Mutations in a minibinder against LutR

The target is the HTH-type transcriptional regulator LutR from Actinomycetes, with the sequence: MPDTLQRGLAVQMVETLRERLLSGQIASGTRINEVELARELNISRGPLREAIRQLVSEGLLVHRPNKGAVVFEAEPDEVEALFELRSALETAAARLAAVRRDRKDITALRRACERSRKLLAAGRQFVHHTDLDFHRALLDAARSPRITEQVWRVHQQIIVVRSRQDVPGSHTDASLADHEELAEAIAEGQADRAAELMEGHLDRVRLQMIASMKGSGASRD

The 64-residue starting minibinder is: NKLLEELLKIYYGVDDIYENIVIPLYKKYPENEIAKKIYEAYAKAVDILSDIIWALMREIKRRQ

Computed backbone of the complex, before any changes:
Amino acid sequence: MPDTLQRGLAVQMVETLRERLLSGQIASGTRINEVELARELNISRGPLREAIRQLVSEGLLVHRPNKGAVVFEAEPDEVEALFELRSALETAAARLAAVRRDRKDITALRRACERSRKLLAAGRQFVHHTDLDFHRALLDAARSPRITEQVWRVHQQIIVVRSRQDVPGSHTDASLADHEELAEAIAEGQADRAAELMEGHLDRVRLQMIASMKGSGASRD
Amino acid sequence: NKLLEELLKIYYGVDDIYENIVIPLYKKYPENEIAKKIYEAYAKAVDILSDIIWALMREIKRRQ
């Protein structure tokens, strides 16, 4: 196989596996069986191993001695640590967004809120994927690629852990109110207020996630 | 707030047509001048309605 074709297959496989991890099709804590997975996906083990290596480098898979690659998992204290990092990065991003935003950024933030409001009006619970649309628009407005990359990695780790907790009420609809306030603080160029609103928003999200993990007991099973 | 609810219904209707009909139509016929004019008209309408809705939401929040 030419090296270019092999690399293309590995990149495509990374995205396929990522989707399975983020959706919970391969659950947090699950051991990756390379032979079985290569057979299921009808692909050779070479590209699959490359994809696994990439996901280990991103922290979505973790190498465990004598077990190989395992899907990232976290206890409540590790989730607390993830939120400490998330808060440091996203409050900085919110501050930068308020300074650096242009009109297209304001529109994007507002459109993300409008979509979430439409889903809630239709009786649909605010789900984690729609929350990502707002945060992506905010990170775009911040124009800090290094912050964006690290926030995205932490978000994916949280999504993987949360995907085992598909329990009604574990995804908060209070985020829409927080996002609407953030959008307006950013639109008005209020950097310190945007950072304070982001900190409060993430504190609420953190507490709700921790409560869900303890109330469900699903993190052990 | 009833006015906001009614304006949101109008906005959602216009935005649905924009996203699901107008944008795909323009993408299918990018050299067609009529498709371009419809696209520009809807893009402008969506922007104006969004601005009005957000101005109303700000006023409602100020009164609380």

All structures and effects described here come from computational prediction, and none has been confirmed by experiment.

Grafting S50N+K61Y onto the starting design, the first parent sequence, loosens its predicted grip on the target. In the binder's second helix, Ser50 hydrogen bonds to target Glu114, and Lys61 forms a salt bridge with target Glu181 while lying near Arg193. The mutant cannot be placed reliably on LutR, so its contacts offer no explanation, and neither mutation is kept.

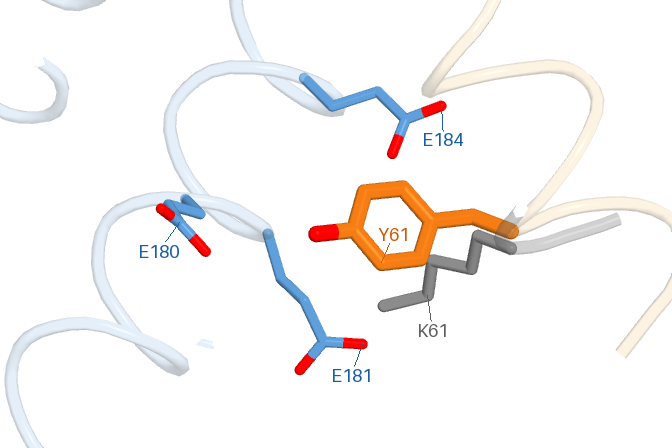
K61Y near target Glu180, Glu181 and Glu184, with the old side chain in gray, the new one in orange and target residues in blue. Each close-up shows one of several predicted models, with close polar atoms joined by dashes; the text goes by what most predictions agree on, which may be fewer bonds.

The modeled complex suggests that D47E+S50N greatly tightens binding relative to the parent sequence. In the second helix, Asp47 pairs with target Arg111, whereas the longer Glu47 pairs with Arg103. Position 50 trades its hydrogen bond to target Glu114 for packing against Arg110. Binder Tyr18 and Val46 also settle against target Arg111, while binder Tyr11 loses its hydrogen bond to Glu114 and Lys61 its salt bridge. The gain may reflect this broader engagement of the target's arginines, though neither mutation can be credited alone. This mutant becomes the parent sequence.

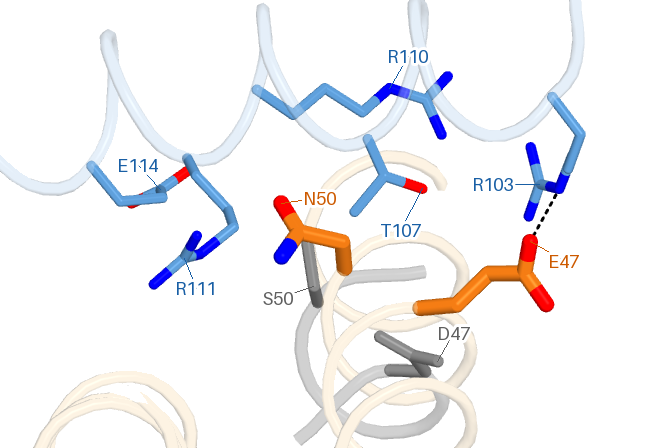
D47E+S50N with target Arg103, Thr107, Arg110, Arg111 and Glu114.

L8W likely makes a far poorer binder than the parent sequence. Leu8, in the binder's first helix, rests against target Arg117, and with tryptophan there no dependable binding arrangement emerges. The indole may be too bulky for this spot. Leu8 stays.

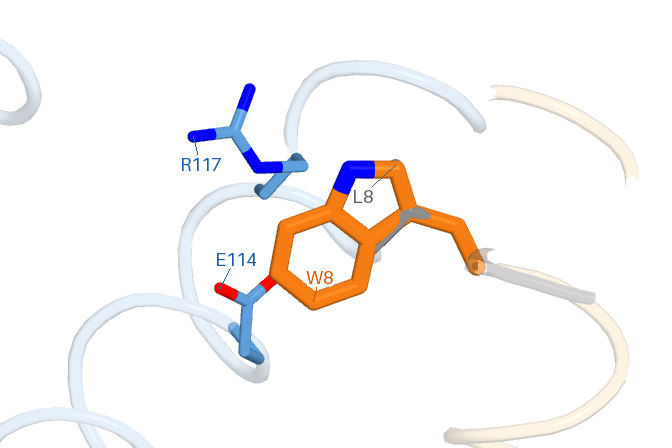
L8W laid onto the parent's pose, beside target Glu114 and Arg117.

With M57R in place, predicted binding is stronger than for the parent sequence. Met57, in the binder's second helix, only grazes target Glu114, Arg117 and Glu180. Arg57 forms a salt bridge with Glu114 and lies against Arg117, and binder Tyr12 gains a hydrogen bond to Glu114. These additions appear to outweigh the cost of bringing two positive side chains together. M57R is carried forward.

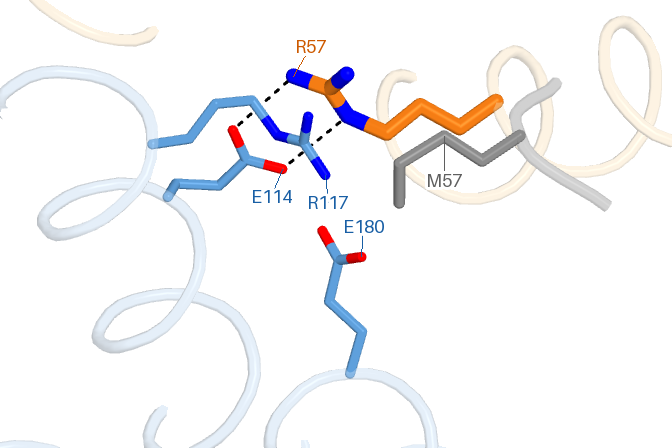
M57R with target Glu114, Arg117 and Glu180.

The predicted consequence of E19D+R57G is weakened binding. In the binder's first helix, Asp19 keeps the salt bridge that Glu19 makes with target Arg111, but Gly57 has no side chain to reach target Glu114 or Arg117. That loss, along with glycine's low helix propensity, is a plausible cause, although the two mutations are not separated here. The parent sequence stands.

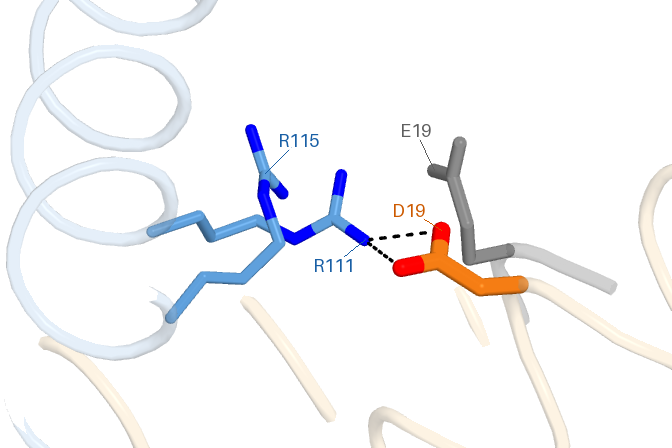
E19D beside target Arg111 and Arg115.

The R57E substitution sharply reduces predicted affinity for the target. Binder Arg57 pairs with target Glu114, and a glutamate would put a negative charge near that acid. Repulsion is a reasonable inference, but the mutant's modeled position is too uncertain to show it. Arg57 is retained.

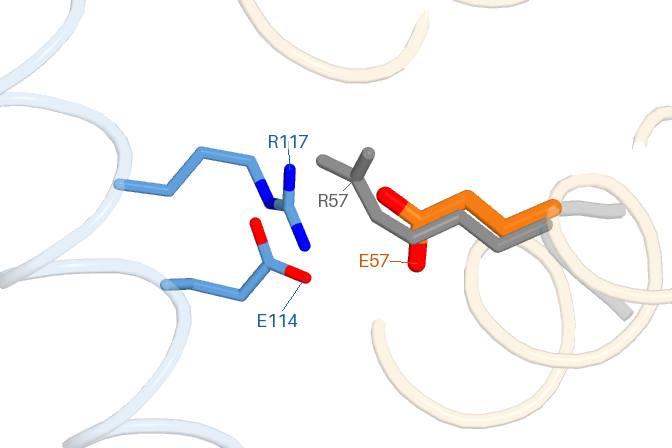
R57E laid onto the parent's pose, near target Glu114 and Arg117.

Introducing D16L+E19N into the parent sequence greatly loosens its modeled grip. Both mutations remove negative charge from the binder's first helix. Asp16 forms a salt bridge with target Lys118, whereas Leu16 finds no lasting partner, and Asn19 reduces the salt bridge with target Arg111 to a hydrogen bond. Binder Asn50 also loses its contact with target Arg110. This basic stretch of LutR seems to prefer acidic partners, though each position's share is unknown. Both mutations are dropped.

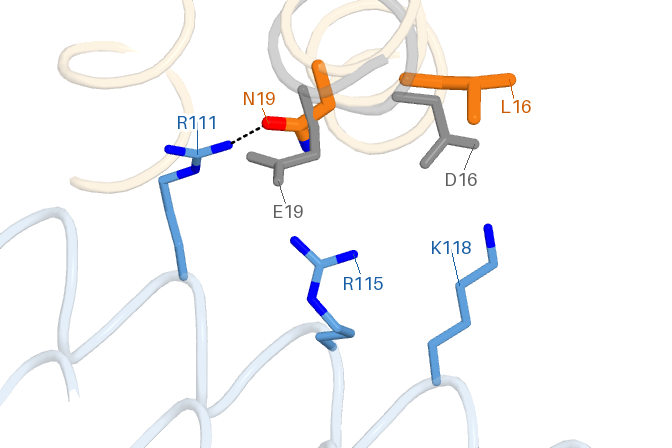
D16L+E19N with target Arg111, Arg115 and Lys118.

In the modeled complex, D15E+E47D loosens binding substantially. In the binder's first helix, Glu15 keeps the salt bridge of Asp15 with target Arg111 and adds one with Arg115. The shorter Asp47, however, gives up target Arg103 and hydrogen bonds to Thr107 instead. Reaching Arg103 may matter more than the added ion pair, but a cost from Glu15 cannot be excluded. The parent sequence is unchanged.

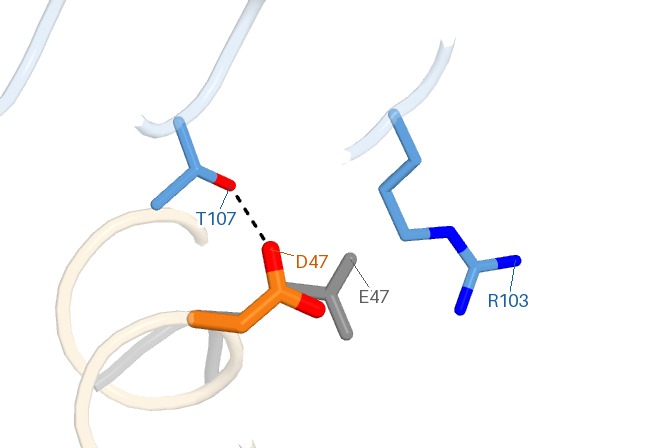
E47D beside target Arg103 and Thr107.

E19D+N50L is predicted to give a better binder than the parent sequence. Asp19 preserves the salt bridge with target Arg111. Where Asn50 leans only on target Arg110, Leu50 lies against both Arg110 and Arg111, and a nonpolar side chain plausibly suits their aliphatic stems. The gain belongs to the pair of mutations, and comes even though binder Asp16 loses its salt bridge with target Lys118. Both enter the parent sequence.

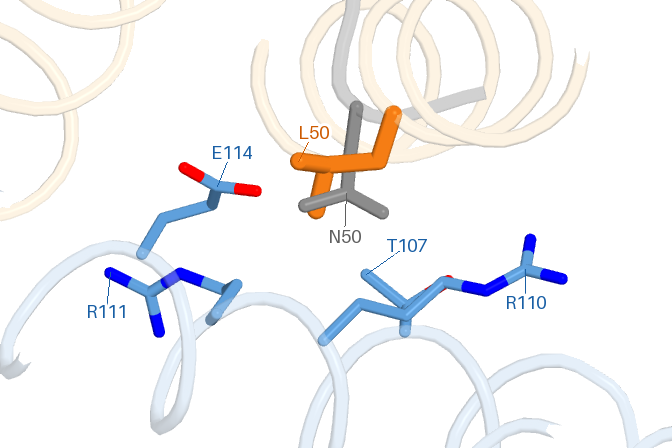
N50L with target Thr107, Arg110, Arg111 and Glu114.

With Y12W+W54Y in place, computed binding is weaker than for the parent sequence. In the binder's first helix, Trp12 still touches target Lys118 but lacks the hydrogen bonds of Tyr12 to the side chain and backbone of Glu114. In the second helix, Trp54 sits among target Arg110, Cys113, Glu180, Ala183 and Glu184 and hydrogen bonds to Glu114. Tyr54 keeps that bond but rests only against Arg110 and Glu114. Either change could account for the decline, and neither is kept.

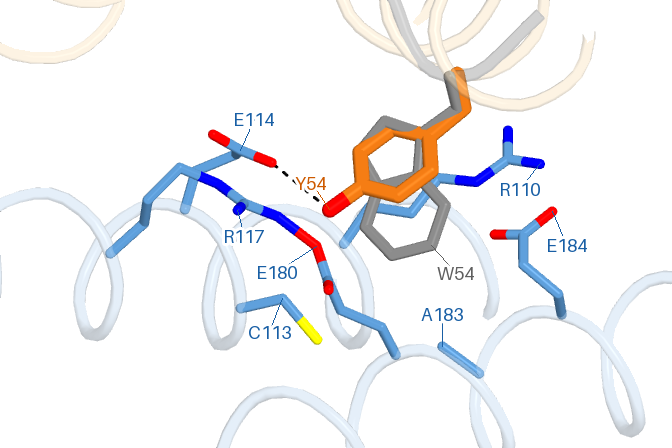
W54Y among target Arg110, Cys113, Glu114, Glu180, Ala183 and Glu184.

The expected consequence of D15S is preserved binding. Ser15 replaces the salt bridge to target Arg111 with a hydrogen bond. Binder Tyr11 gains a hydrogen bond to the same arginine and binder Asp16 pairs again with target Lys118, while binder Arg57 stops resting against target Arg117. These shifts may roughly cancel. The parent sequence keeps Asp15.

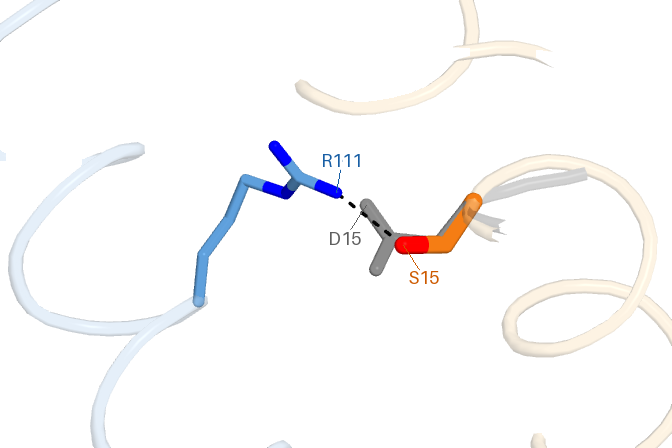
D15S beside target Arg111.

The L50E substitution strongly reduces predicted affinity. Binder Leu50 lies along target Arg110 and Arg111, and although glutamate might seem a natural partner for them, the mutant yields no trustworthy complex. The position may favor contact with the nonpolar parts of these arginines, and nearby target Glu114 could repel an acid. Leu50 remains.

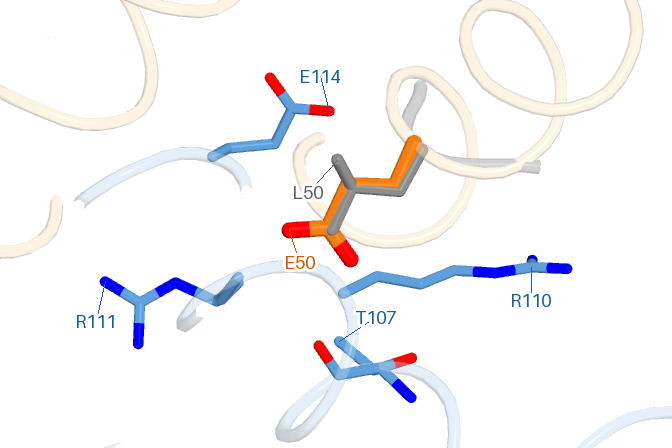
L50E with target Thr107, Arg110, Arg111 and Glu114.

Grafting Y12R onto the parent sequence leaves its predicted grip about the same. Binder Tyr12 hydrogen bonds to target Glu114 and lies against it and Lys118, whereas Arg12 merely brushes target Arg117 and Lys118. The contacts do not explain why this costs so little, and the tyrosine's interactions appear dispensable. The mutation is not adopted.

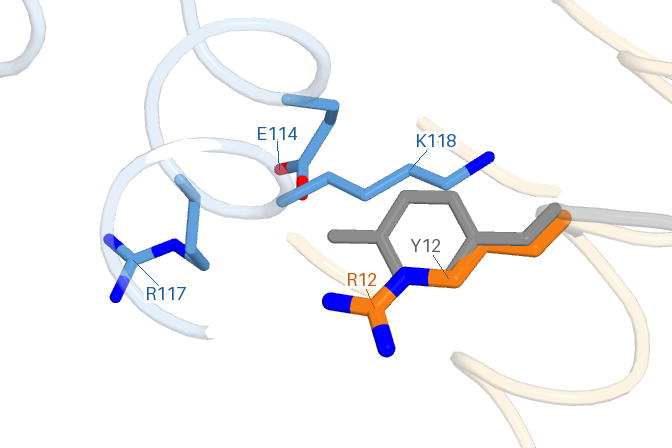
Y12R near target Glu114, Arg117 and Lys118.

The modeled complex suggests that E47R+I53S greatly loosens binding. Arg47 still touches target Arg103, but like charges now meet where Glu47 forms a salt bridge. In the same binder helix, Ile53 has only a glancing contact with target Glu114, and Ser53 has none that persists. The binder shifts on LutR, its Asp51 losing a salt bridge with Arg103 and its Arg57 losing packing against Arg117. Repulsion at position 47 is a likely contributor, though it is not isolated. Both mutations are discarded.

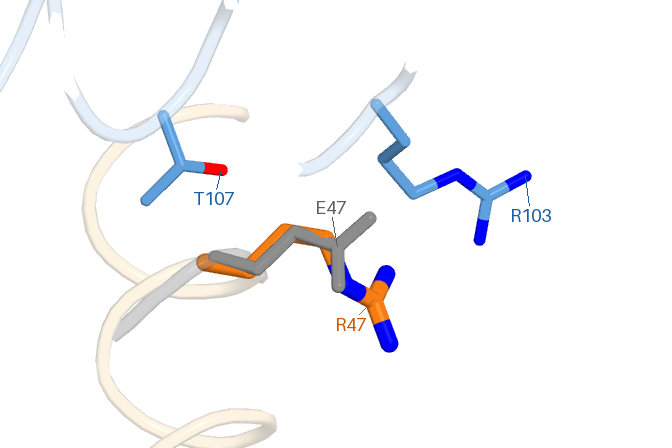
E47R beside target Arg103 and Thr107.

E47R+L50F is expected to make a much poorer binder than the parent sequence. It removes the acid that pairs with target Arg103 and puts a larger, rigid ring where leucine meets target Arg110 and Arg111. No reliable placement is found, so the new contacts are unknown. The result fits a penalty for positive charge at position 47 but leaves the effect of Phe50 open. The parent sequence is retained.

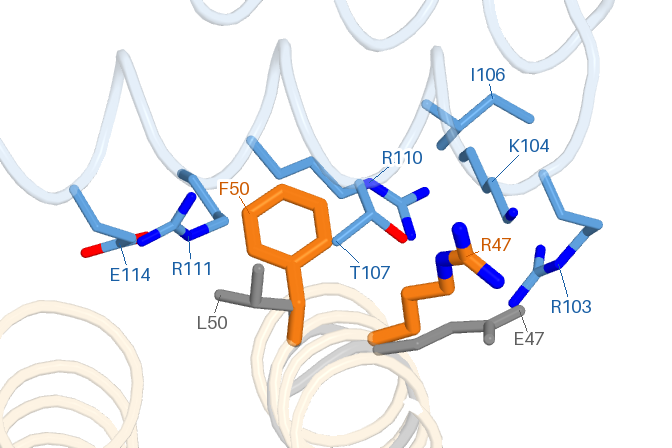
E47R+L50F laid onto the parent's pose, with target Arg103, Thr107, Arg110, Arg111 and Glu114.

With R58K in place, predicted binding is about the same as for the parent sequence. Arg58, in the binder's second helix, sits near the like charge of target Arg110, whereas Lys58 forms a salt bridge with target Glu188. Binder Arg57 meanwhile loses its packing against target Arg117, which may offset any benefit. Arg58 stays.

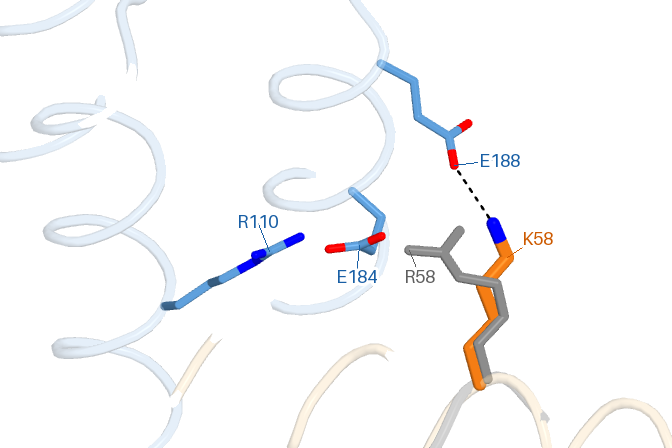
R58K with target Arg110, Glu184 and Glu188.

The computed consequence of W54F is weakened binding. Phe54 touches target Arg110, Glu114 and Glu184, but loses the tryptophan's contacts with Cys113, Glu180 and Ala183 and cannot hydrogen bond to Glu114. A new salt bridge from binder Arg57 to target Glu180 does not make up the difference. Since tyrosine also covers less of this site, the indole's size probably matters, perhaps along with its hydrogen bond. Trp54 is kept.

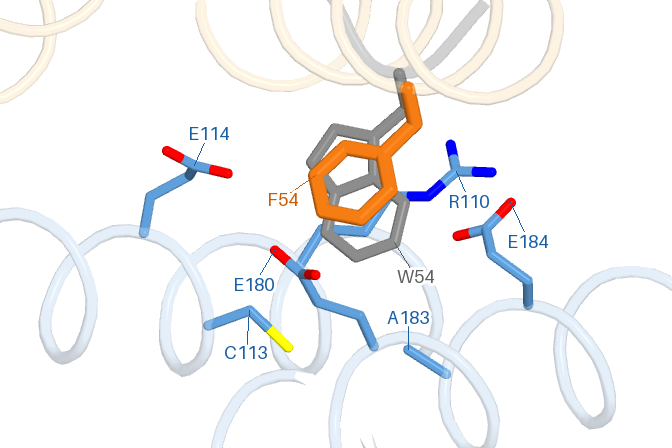
W54F among target Arg110, Cys113, Glu114, Glu180, Ala183 and Glu184.

The best design overall carries E19D+D47E+S50L+M57R relative to the start. Its interface is modeled with confidence, and it is predicted to bind far better than the starting design. Its sequence is: NKLLEELLKIYYGVDDIYDNIVIPLYKKYPENEIAKKIYEAYAKAVEILLDIIWALRREIKRRQ

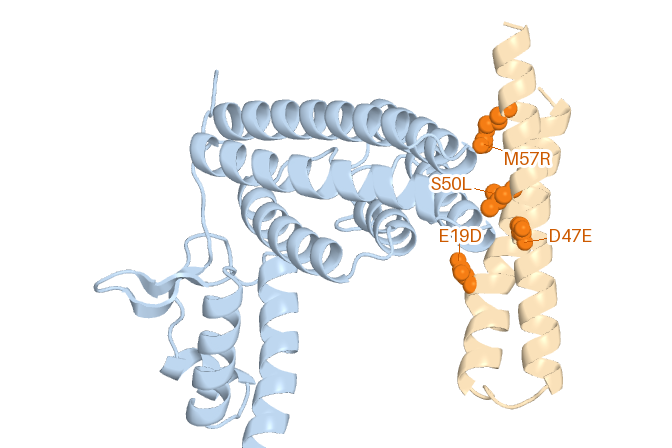
The final complex, with the target in pale blue, the binder in pale orange and the side chains that differ from the start as orange spheres.

The predictions favor a binder that meets LutR's arginines with both negative charge and nonpolar packing. On the binder's second helix, this means glutamate at 47 to reach target Arg103, leucine at 50 against target Arg110 and Arg111, and Asp51, itself never varied, pairing with target Arg103 and Arg110. They also favor tryptophan at 54, spanning target Cys113 and Ala183, and arginine at 57 to pair with target Glu114. On the first helix, Asp15, Tyr18 and Asp19 gather around target Arg111, although serine is tolerated at 15. Arginine at binder position 12 and lysine at 58 also make little difference.

The predictions disfavor glutamate at binder positions 50 and 57, tryptophan at 8 and a smaller ring at 54. On the less direct evidence of paired mutations, they also argue against arginine or the shorter aspartate at 47, glycine at 57, and removing the acids at 16 and 19 together.